# Interface review: a minibinder against a Pirellulaceae phosphatase domain protein

The surface this binder covers consists largely of loops, bordered by helix and strand, and mixes aromatic and other nonpolar side chains with charged ones. It belongs to a tyrosine specific protein phosphatases domain-containing protein from Pirellulaceae, and the sequence shown may be one domain of that protein.

Target sequence: MERKHFEVRSAYNAKLFRCDRPWAAISITTEGDFPALSEDNRLELLQLVFADTADPDRTDSFTASQAAELLSFVEQVWDRVEVLLIHCEAGMSRSPGVAAALSQINYGDDGPWGEYDFPNSLVYQRLVDGHQQRCATK

Starting binder, 66 residues: NVNFKKFSEEQRDELLEKARKKYKGNPKYKEALRKSLDSGKILNIPEEIYKVLKGDEFDKLIKEVQ

A model of the two together, with the target as the first chain:
Amino acid sequence: MERKHFEVRSAYNAKLFRCDRPWAAISITTEGDFPALSEDNRLELLQLVFADTADPDRTDSFTASQAAELLSFVEQVWDRVEVLLIHCEAGMSRSPGVAAALSQINYGDDGPWGEYDFPNSLVYQRLVDGHQQRCATK
Amino acid sequence: NVNFKKFSEEQRDELLEKARKKYKGNPKYKEALRKSLDSGKILNIPEEIYKVLKGDEFDKLIKEVQ
């Protein structure tokens, strides 16, 4: 079975992304200043605001509620899209953290995003935990 | 020497992507990157890398994006 194509980018490179196949986007910013992404063949867009921190006690950190929202979004688009664009500002921590977690959830390994030096560990952990909680409620 | 605050968004992003590919796993790069990410200030990433890697292949990457 072929793996879903996760496209991990910075905010600047996300603005340049073009795809002639169906895709969805997870757009992450610290302050809500989302880049204008192409709408061509984009079926769905999730926009999340949280800081690049691993401290769960910060008010602007990635939350369990946001993790549940992200997981629900991915479930809704998974079979409809060939590419999932995942971006943050730098493309170095939050977005590879999301991609690594989704890879772990769906394929049992972190994929190439585990090879990033610092995928955001709070993002990773809350998505993995959120998936386990979703499975446990039924 | 280098004023990264005057870099355009394109220049900064291209520099960071080149650095990521060139220095993946490099101990000095990893420490500088971790420090920058812990601070939460994205504009500091090139500066922190430069502090530990200036006079290295990083100087060539800087010239490539200017």

All structures and binding outcomes described here come from computational prediction, with nothing measured.

In the starting design, binder helix 1 sets Glu9, Glu10 and Asp13 against target Tyr12, and Arg20 against target Tyr116. In the following loop, binder Lys24 and Gly25 meet target Glu115 and Asp117. Helix 2 gathers Lys30, Leu33, Arg34 and Leu37 around target Phe118, while helix 3 rests Ile42 on target Glu89 and Ala90. Each round changes binder residues in the parent sequence, the best design up to that point, and is judged against it.

## Helix 1 and the target's Tyr12 and Met92

Round 1 changes Glu9 to Val, Glu10 to Val and Lys24 to His, and is predicted to weaken binding. In the parent sequence both glutamates lie against target Tyr12, while binder Glu9 and Lys24 form salt bridges with target Lys15 and Glu115, respectively. The variant cannot be placed reliably on the target, so the loss of those charge pairs is only a plausible cause.

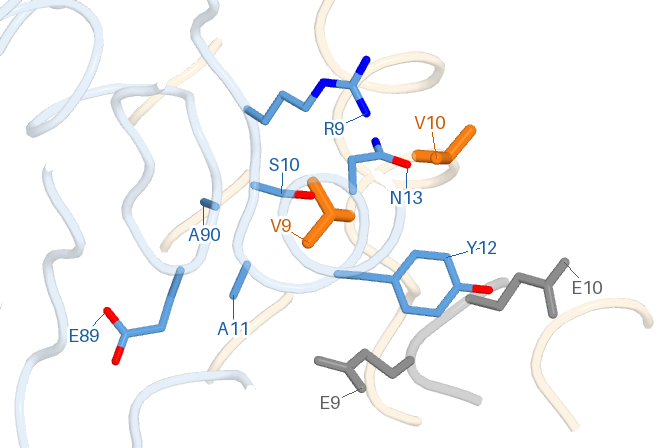
Glu9 to Val and Glu10 to Val are overlaid on the parent pose near target Tyr12 and Asn13, with old side chains gray, new ones orange and target residues blue. These views use one predicted model apiece and draw its polar contacts as dashes; the text goes by what most predictions agree on, which may be fewer bonds.

Round 2, Leu16 to Ala with Ile49 to Leu, is computed to be strongly favorable. Position 16 in helix 1 only grazes target Met92 with either side chain, and position 49 in helix 3 has no consistent target contact. Elsewhere, binder Arg20 gains packing against Met92, and binder Glu9 loses its salt bridge. These contacts hardly explain so large a gain, which may come from how the binder's helices settle together. Both changes are carried forward.

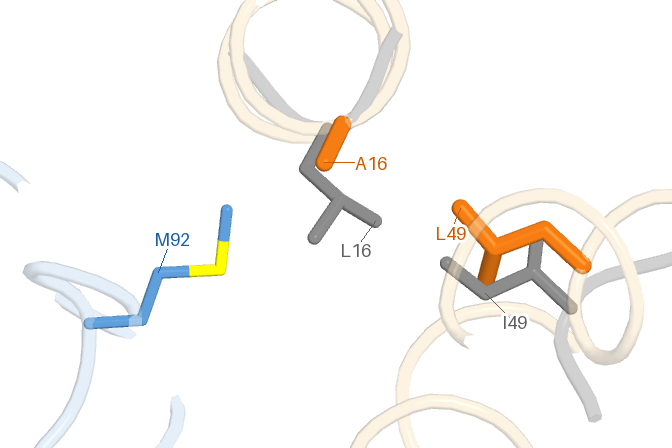
Leu16 to Ala and Ile49 to Leu are shown with target Met92.

## The target loops bearing Phe118 and Glu89

In round 3, Lys30 to Asn and Arg34 to Phe are predicted to weaken binding greatly. Both original helix 2 residues lean on target Phe118, and Lys30 also lies against target Asp117. No dependable pose emerges for the variant. Long basic side chains may suit this spot because they offer a hydrocarbon stem to the ring and a positive charge near an acid.

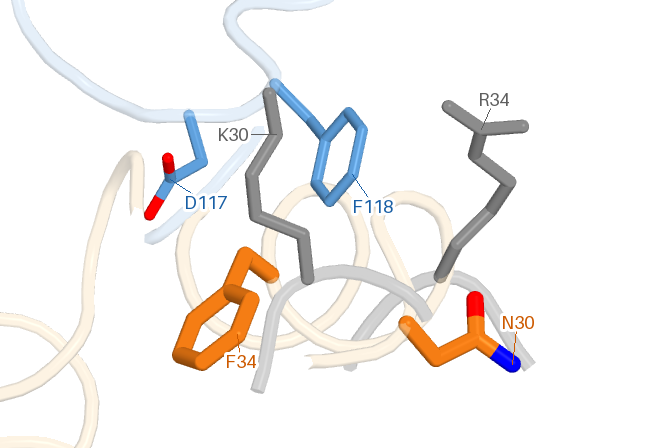
Lys30 to Asn and Arg34 to Phe are overlaid on the parent pose beside target Asp117 and Phe118.

Round 4 pairs Glu17 to Val with Ile42 to Glu and is computed to be highly unfavorable. In the parent sequence, Glu17 just brushes target Met92, whereas Ile42 covers target Glu89 and Ala90. The variant's position is uncertain, but a carboxylate at 42 would probably give up nonpolar packing and repel Glu89.

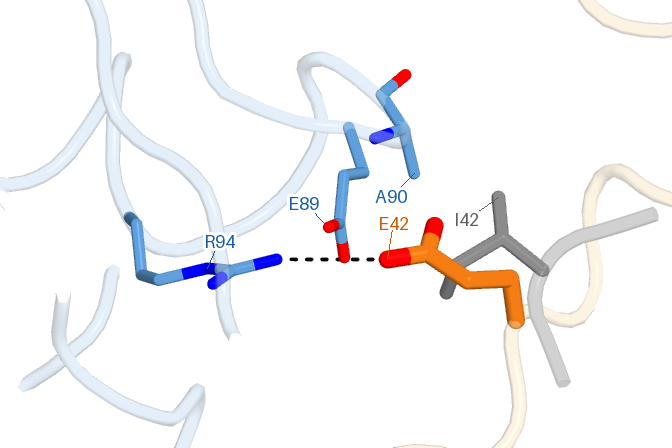
Ile42 to Glu is shown with target Glu89, Ala90 and Arg94.

Round 5 makes three changes, Glu10 to Trp, Arg20 to Val and Gly25 to Tyr, which together are predicted to weaken binding sharply. Beforehand, Glu10 hydrogen bonds to target Tyr12, Arg20 spans target Met92 and Tyr116, and the Gly25 backbone hydrogen bonds to target Asp117. The new contacts cannot be modelled with confidence. Valine may lack the necessary reach, and tyrosine may strain a loop shaped around glycine.

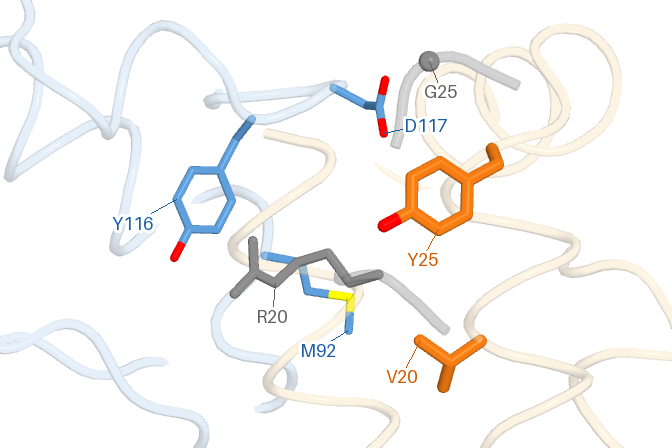
Arg20 to Val and Gly25 to Tyr are overlaid on the parent pose with target Met92, Tyr116 and Asp117.

For round 6, Glu17 to Phe, Tyr29 to Asn and Lys30 to Tyr are computed to be very unfavorable. Of the original residues, only Lys30 packs appreciably on the target, at Asp117 and Phe118. Its replacement could matter, as could removing the Tyr29 ring from helix 2, but the variant has no reliable pose to inspect.

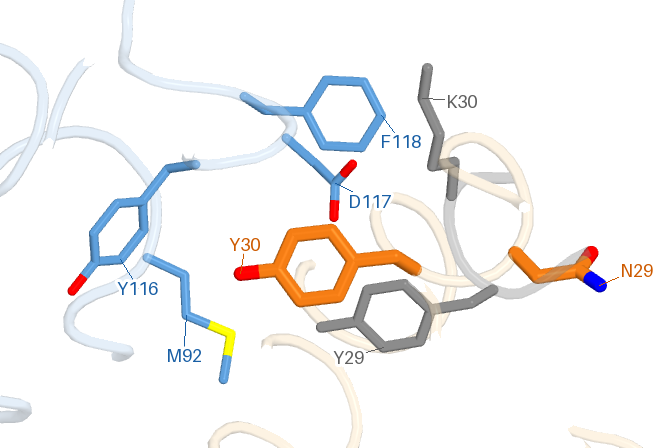
Tyr29 to Asn and Lys30 to Tyr are overlaid on the parent pose near target Met92, Tyr116, Asp117 and Phe118.

## Around the target's Ala90, Ser93 and Asp52

Round 7 changes Glu10 to Lys, Glu17 to Gln and Pro46 to Leu, and is predicted to strengthen binding. Gln17 hydrogen bonds to the backbone of target Ala90, plausibly because an amide can donate a hydrogen bond where a carboxylate cannot. Lys10 keeps the packing on target Tyr12 without the former hydrogen bond, and position 46 still makes no lasting target contact.

Binder Glu9 also recovers its salt bridge with target Lys15, binder Lys24 and Leu37 gain packing on target Glu115 and Ser93, respectively, and binder Leu33 leaves target Met92. No single change can take the credit, and all three enter the parent sequence.

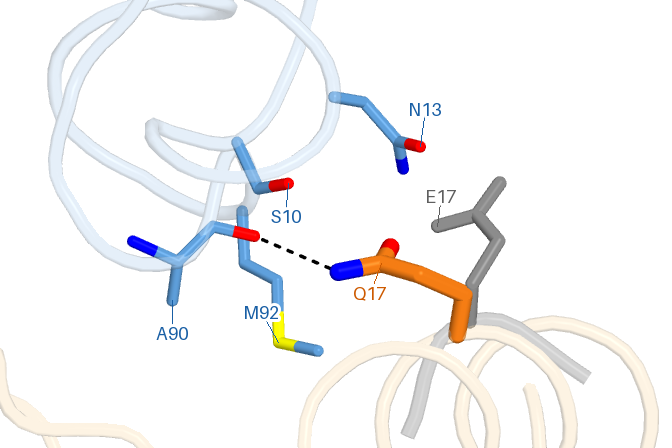
Glu17 to Gln is shown with target Ser10, Asn13, Ala90 and Met92.

Arg34 to Glu and Gly40 to Ala, in round 8, are computed to be strongly unfavorable. Glu34 still meets target Phe118, and Ala40 reaches target Asp52 from a loop position where glycine only skims the surface. Binder Arg20 gains a salt bridge with target Asp117, but binder Gly25 and Lys30 lose their hold on that residue, and the Gln17 hydrogen bond disappears. The charge reversal or the added methyl group may shift how the binder sits.

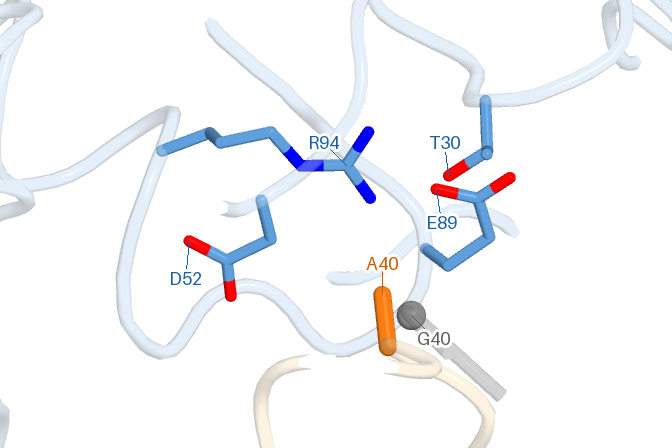
Gly40 to Ala is shown with target Thr30, Asp52, Glu89 and Arg94.

Round 9 combines Glu9 to Asp with Leu37 to Phe and is predicted to weaken binding. Phe37 keeps leucine's contacts with target Ser93 and Phe118 and adds target Asp52 and Met92. Asp9, however, loses both target Tyr12 and Lys15, suggesting that it is too short for this position.

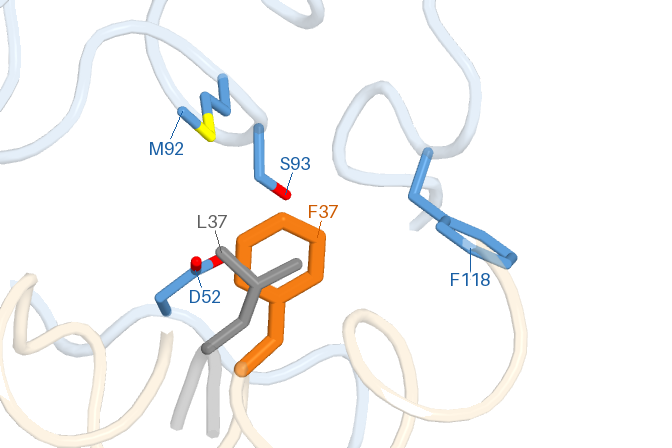
Leu37 to Phe is shown with target Asp52, Met92, Ser93 and Phe118.

In round 10, the set of Lys30 to Leu, Leu37 to Glu and Ser39 to Tyr is computed to be unfavorable. Leu30 preserves the packing on target Asp117 and Phe118, and Tyr39 reaches target Asp52 and Ser93, beyond the serine's light touch. Glu37 lets go of target Ser93 and Phe118, perhaps because a charged group prefers water to an aromatic face.

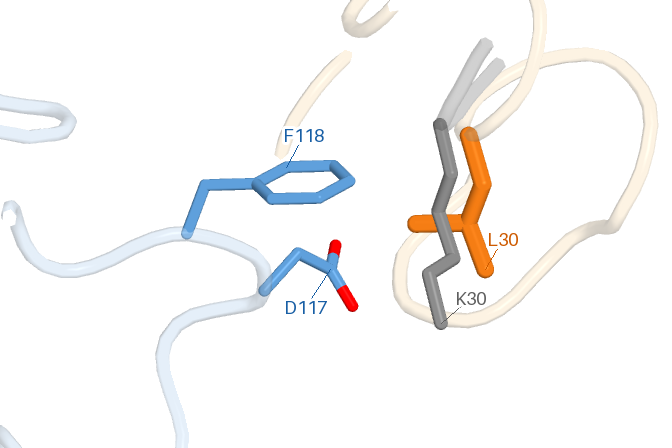
Lys30 to Leu is shown with target Asp117 and Phe118.

## The target's Tyr12 patch and Glu115 edge

Round 11, Asp13 to Ser with Arg34 to Lys, is predicted to weaken binding substantially. Ser13 retains the hydrogen bonds to target Ser10 and Asn13 and the packing on target Tyr12. Lys34 keeps only a faint contact with target Phe118, and binder Gln17 loses its bond to target Ala90. A new backbone bond from binder Ser39 to target Thr30 apparently does not compensate.

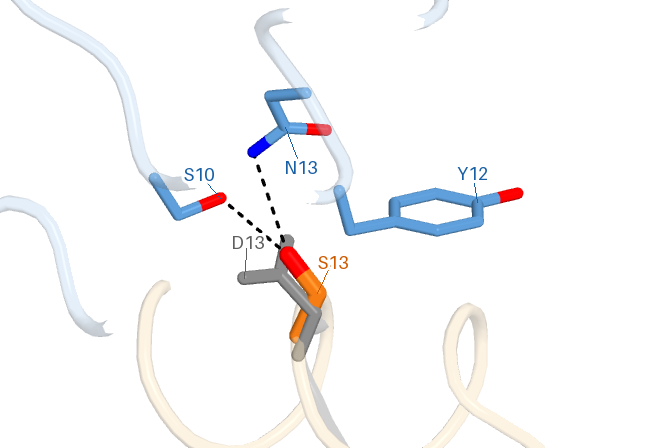
Asp13 to Ser is shown with target Ser10, Tyr12 and Asn13.

Round 12 introduces Lys24 to Tyr, Lys30 to Trp and Ile45 to Tyr, a combination computed to be highly unfavorable. Tyr24 bonds to the backbone of target Glu115 and lies on target Tyr116, while Tyr45 firms up a slight contact with target Met92. Trp30 keeps target Phe118 but loses Asp117. Binder Gly25 loses its hydrogen bond too, and binder Leu37 leaves target Ser93, so the larger rings may displace existing contacts.

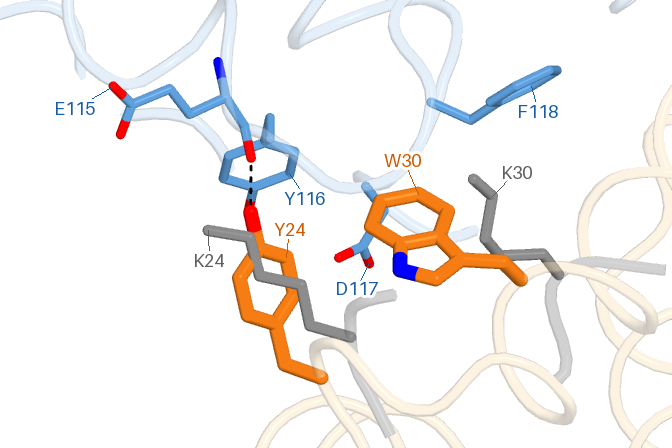
Lys24 to Tyr and Lys30 to Trp are shown with target Glu115, Tyr116, Asp117 and Phe118.

With Glu9 to Asp and Arg34 to Glu, round 13 is predicted to weaken binding greatly. Asp9 scarcely reaches target Tyr12 and forms no salt bridge with target Lys15. Glu34 stays against target Phe118, so any cost there may be electrostatic, given the neighboring target Asp117.

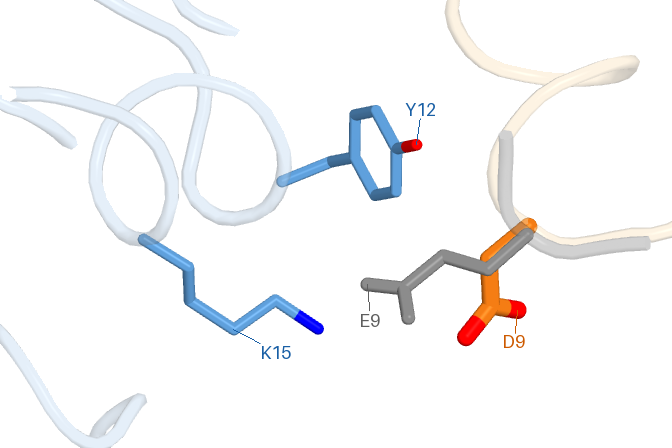
Glu9 to Asp is shown with target Tyr12 and Lys15.

Round 14 changes Lys10 to Trp, Lys24 to Arg and Leu33 to Asn, and is computed to be very unfavorable. The original residues rest on target Tyr12, Glu115 and Phe118, respectively, and the variant finds no trustworthy placement. A polar asparagine facing Phe118 is one possible cause, though the bulky tryptophan could also contribute.

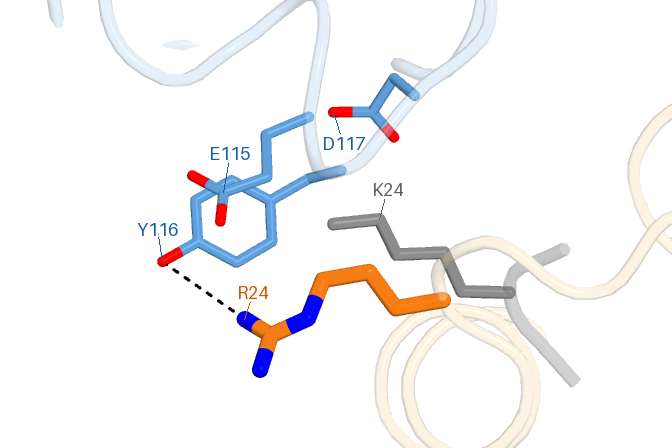
Lys24 to Arg is shown with target Glu115, Tyr116 and Asp117.

## From the target's Ala90 across to Phe118

In round 15, Arg34 to Lys and Ile42 to Val are predicted to leave binding essentially unchanged. Lys34 maintains the packing on target Phe118, and Val42 that on target Ala90, as might be expected of conservative changes. This suggests that the loss in round 11 involves binder Ser13, alone or together with Lys34. The parent sequence is retained.

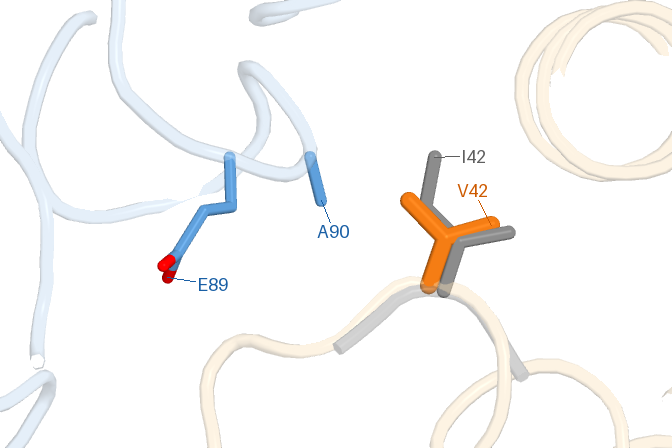
Ile42 to Val is shown with target Glu89 and Ala90.

Lys24 to His, Gly25 to Leu and Gly40 to Gln make up round 16, which is computed to be strongly unfavorable. His24 trades target Glu115 for Tyr116, Leu25 loses the backbone bond to target Asp117, and Gln40 hydrogen bonds to target Asp52. As in round 8, binder Arg20 pairs with Asp117 while binder Lys30 leaves it and Gln17 loses its hydrogen bond. The recurrence hints that a side chain at position 40 disturbs the wider fit.

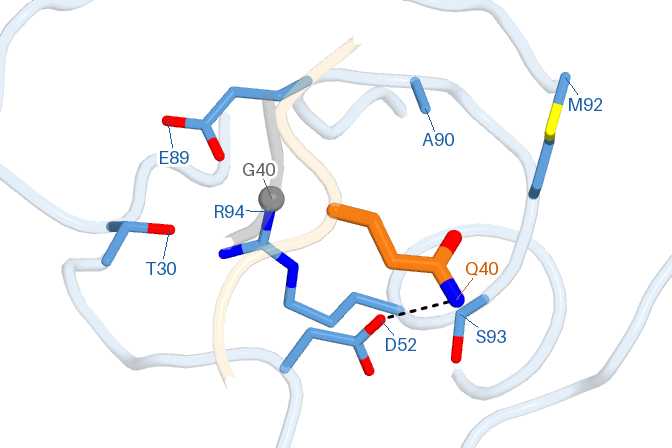
Gly40 to Gln is shown with target residues including Thr30, Asp52, Glu89 and Arg94.

Round 17 changes Arg20 to Tyr, Lys30 to Arg and Leu33 to Met, and is predicted to weaken binding. Arg30 adds a salt bridge with target Asp117 and a hydrogen bond to its backbone, and Met33 stays on target Phe118. Tyr20 keeps target Met92 but exchanges Tyr116 for Phe118, while binder Leu37 slips off target Ser93. Those losses may outweigh the added polar contacts.

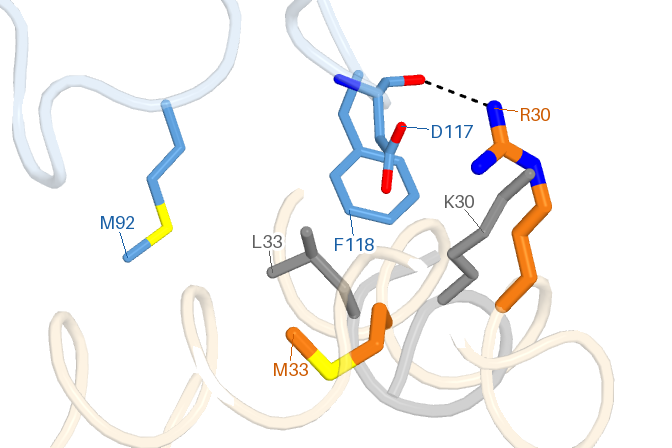
Lys30 to Arg and Leu33 to Met are shown with target Met92, Asp117 and Phe118.

Round 18, Arg20 to Tyr with Lys30 to His, is computed to be unfavorable. Tyr20 again leaves target Tyr116, and the shorter His30 holds target Phe118 without Asp117. Binder Lys24 loses target Glu115, and binder Leu37 moves from target Ser93 to Met92. Tyr20 is common to this round and the preceding one, making it a suspect, although it is never tested alone.

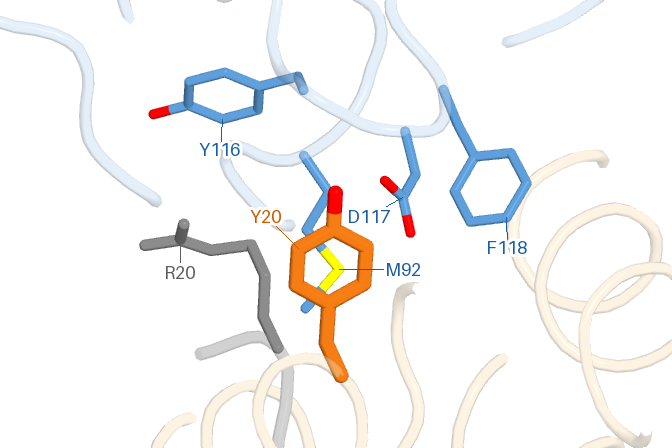
Arg20 to Tyr is shown with target Met92, Tyr116, Asp117 and Phe118.

In round 19, Glu9 to Asp, Ala16 to Gly and Leu37 to Phe are predicted to weaken binding severely. Asp9 keeps target Tyr12 but loses the salt bridge, and Phe37 swaps target Ser93 for Asp52. Gly16 grazes target Met92 as alanine does, yet nearby binder Gln17 and Arg20 lose target Ala90 and Met92, respectively. Glycine may loosen this stretch of helix 1.

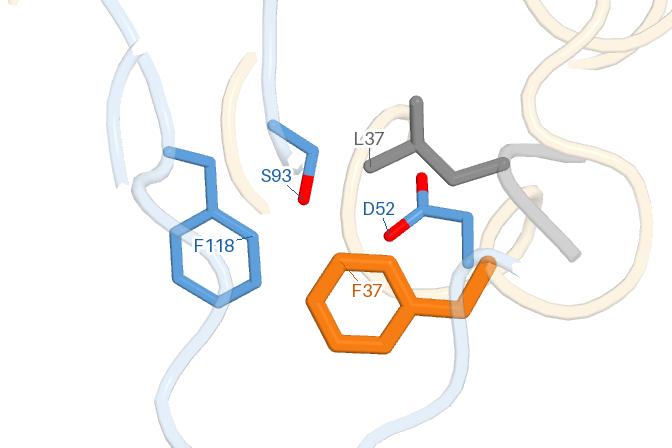
Leu37 to Phe is shown with target Asp52, Ser93 and Phe118.

## The whole interface

The best design overall comes from round 7 and is predicted to bind far more strongly than the start. It carries Glu10 to Lys, Leu16 to Ala, Glu17 to Gln, Pro46 to Leu and Ile49 to Leu. Its interface is modelled with confidence and also includes salt bridges from binder Asp38 and Lys41 to target Arg58 and Glu31, respectively.

Final binder: NVNFKKFSEKQRDELAQKARKKYKGNPKYKEALRKSLDSGKILNILEELYKVLKGDEFDKLIKEVQ

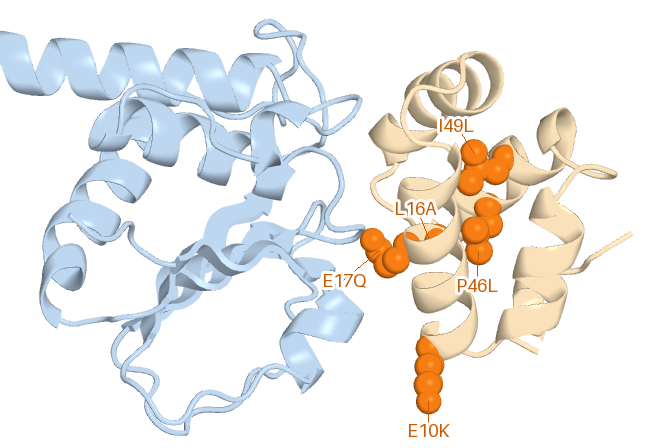
The final complex shows the target in pale blue and the binder in pale orange, with side chains that differ from the start as orange spheres.

Because every round combines changes, the preferences at single positions remain inferences. Along binder helix 1, the predictions favor Glu9, an acid long enough to reach target Lys15, and Asp13, which hydrogen bonds beside target Tyr12. They also favor a small Ala16 together with Leu49 in helix 3, an amide at 17 for the target's Ala90 backbone, and a long Arg20 across target Met92 and Tyr116.

Around target Phe118, the favored binder has nonpolar leucines at 33 and 37 and long basic side chains at 30 and 34. It also places Lys24 by target Glu115, a branched nonpolar residue at 42 over target Ala90, and glycine at loop positions 25 and 40.

The predictions disfavor designs with acids at binder positions 34, 37 or 42, a shortened side chain at 9, or aromatic rings at 20, 24 or 30. Extra contacts alone are a poor guide: every variant that newly reaches target Asp52 from position 37, 39 or 40 is computed to be unfavorable. What the predictions favor is a binder that engages the target's Tyr12 patch, Ala90 backbone, Asp117 and Phe118 all at once.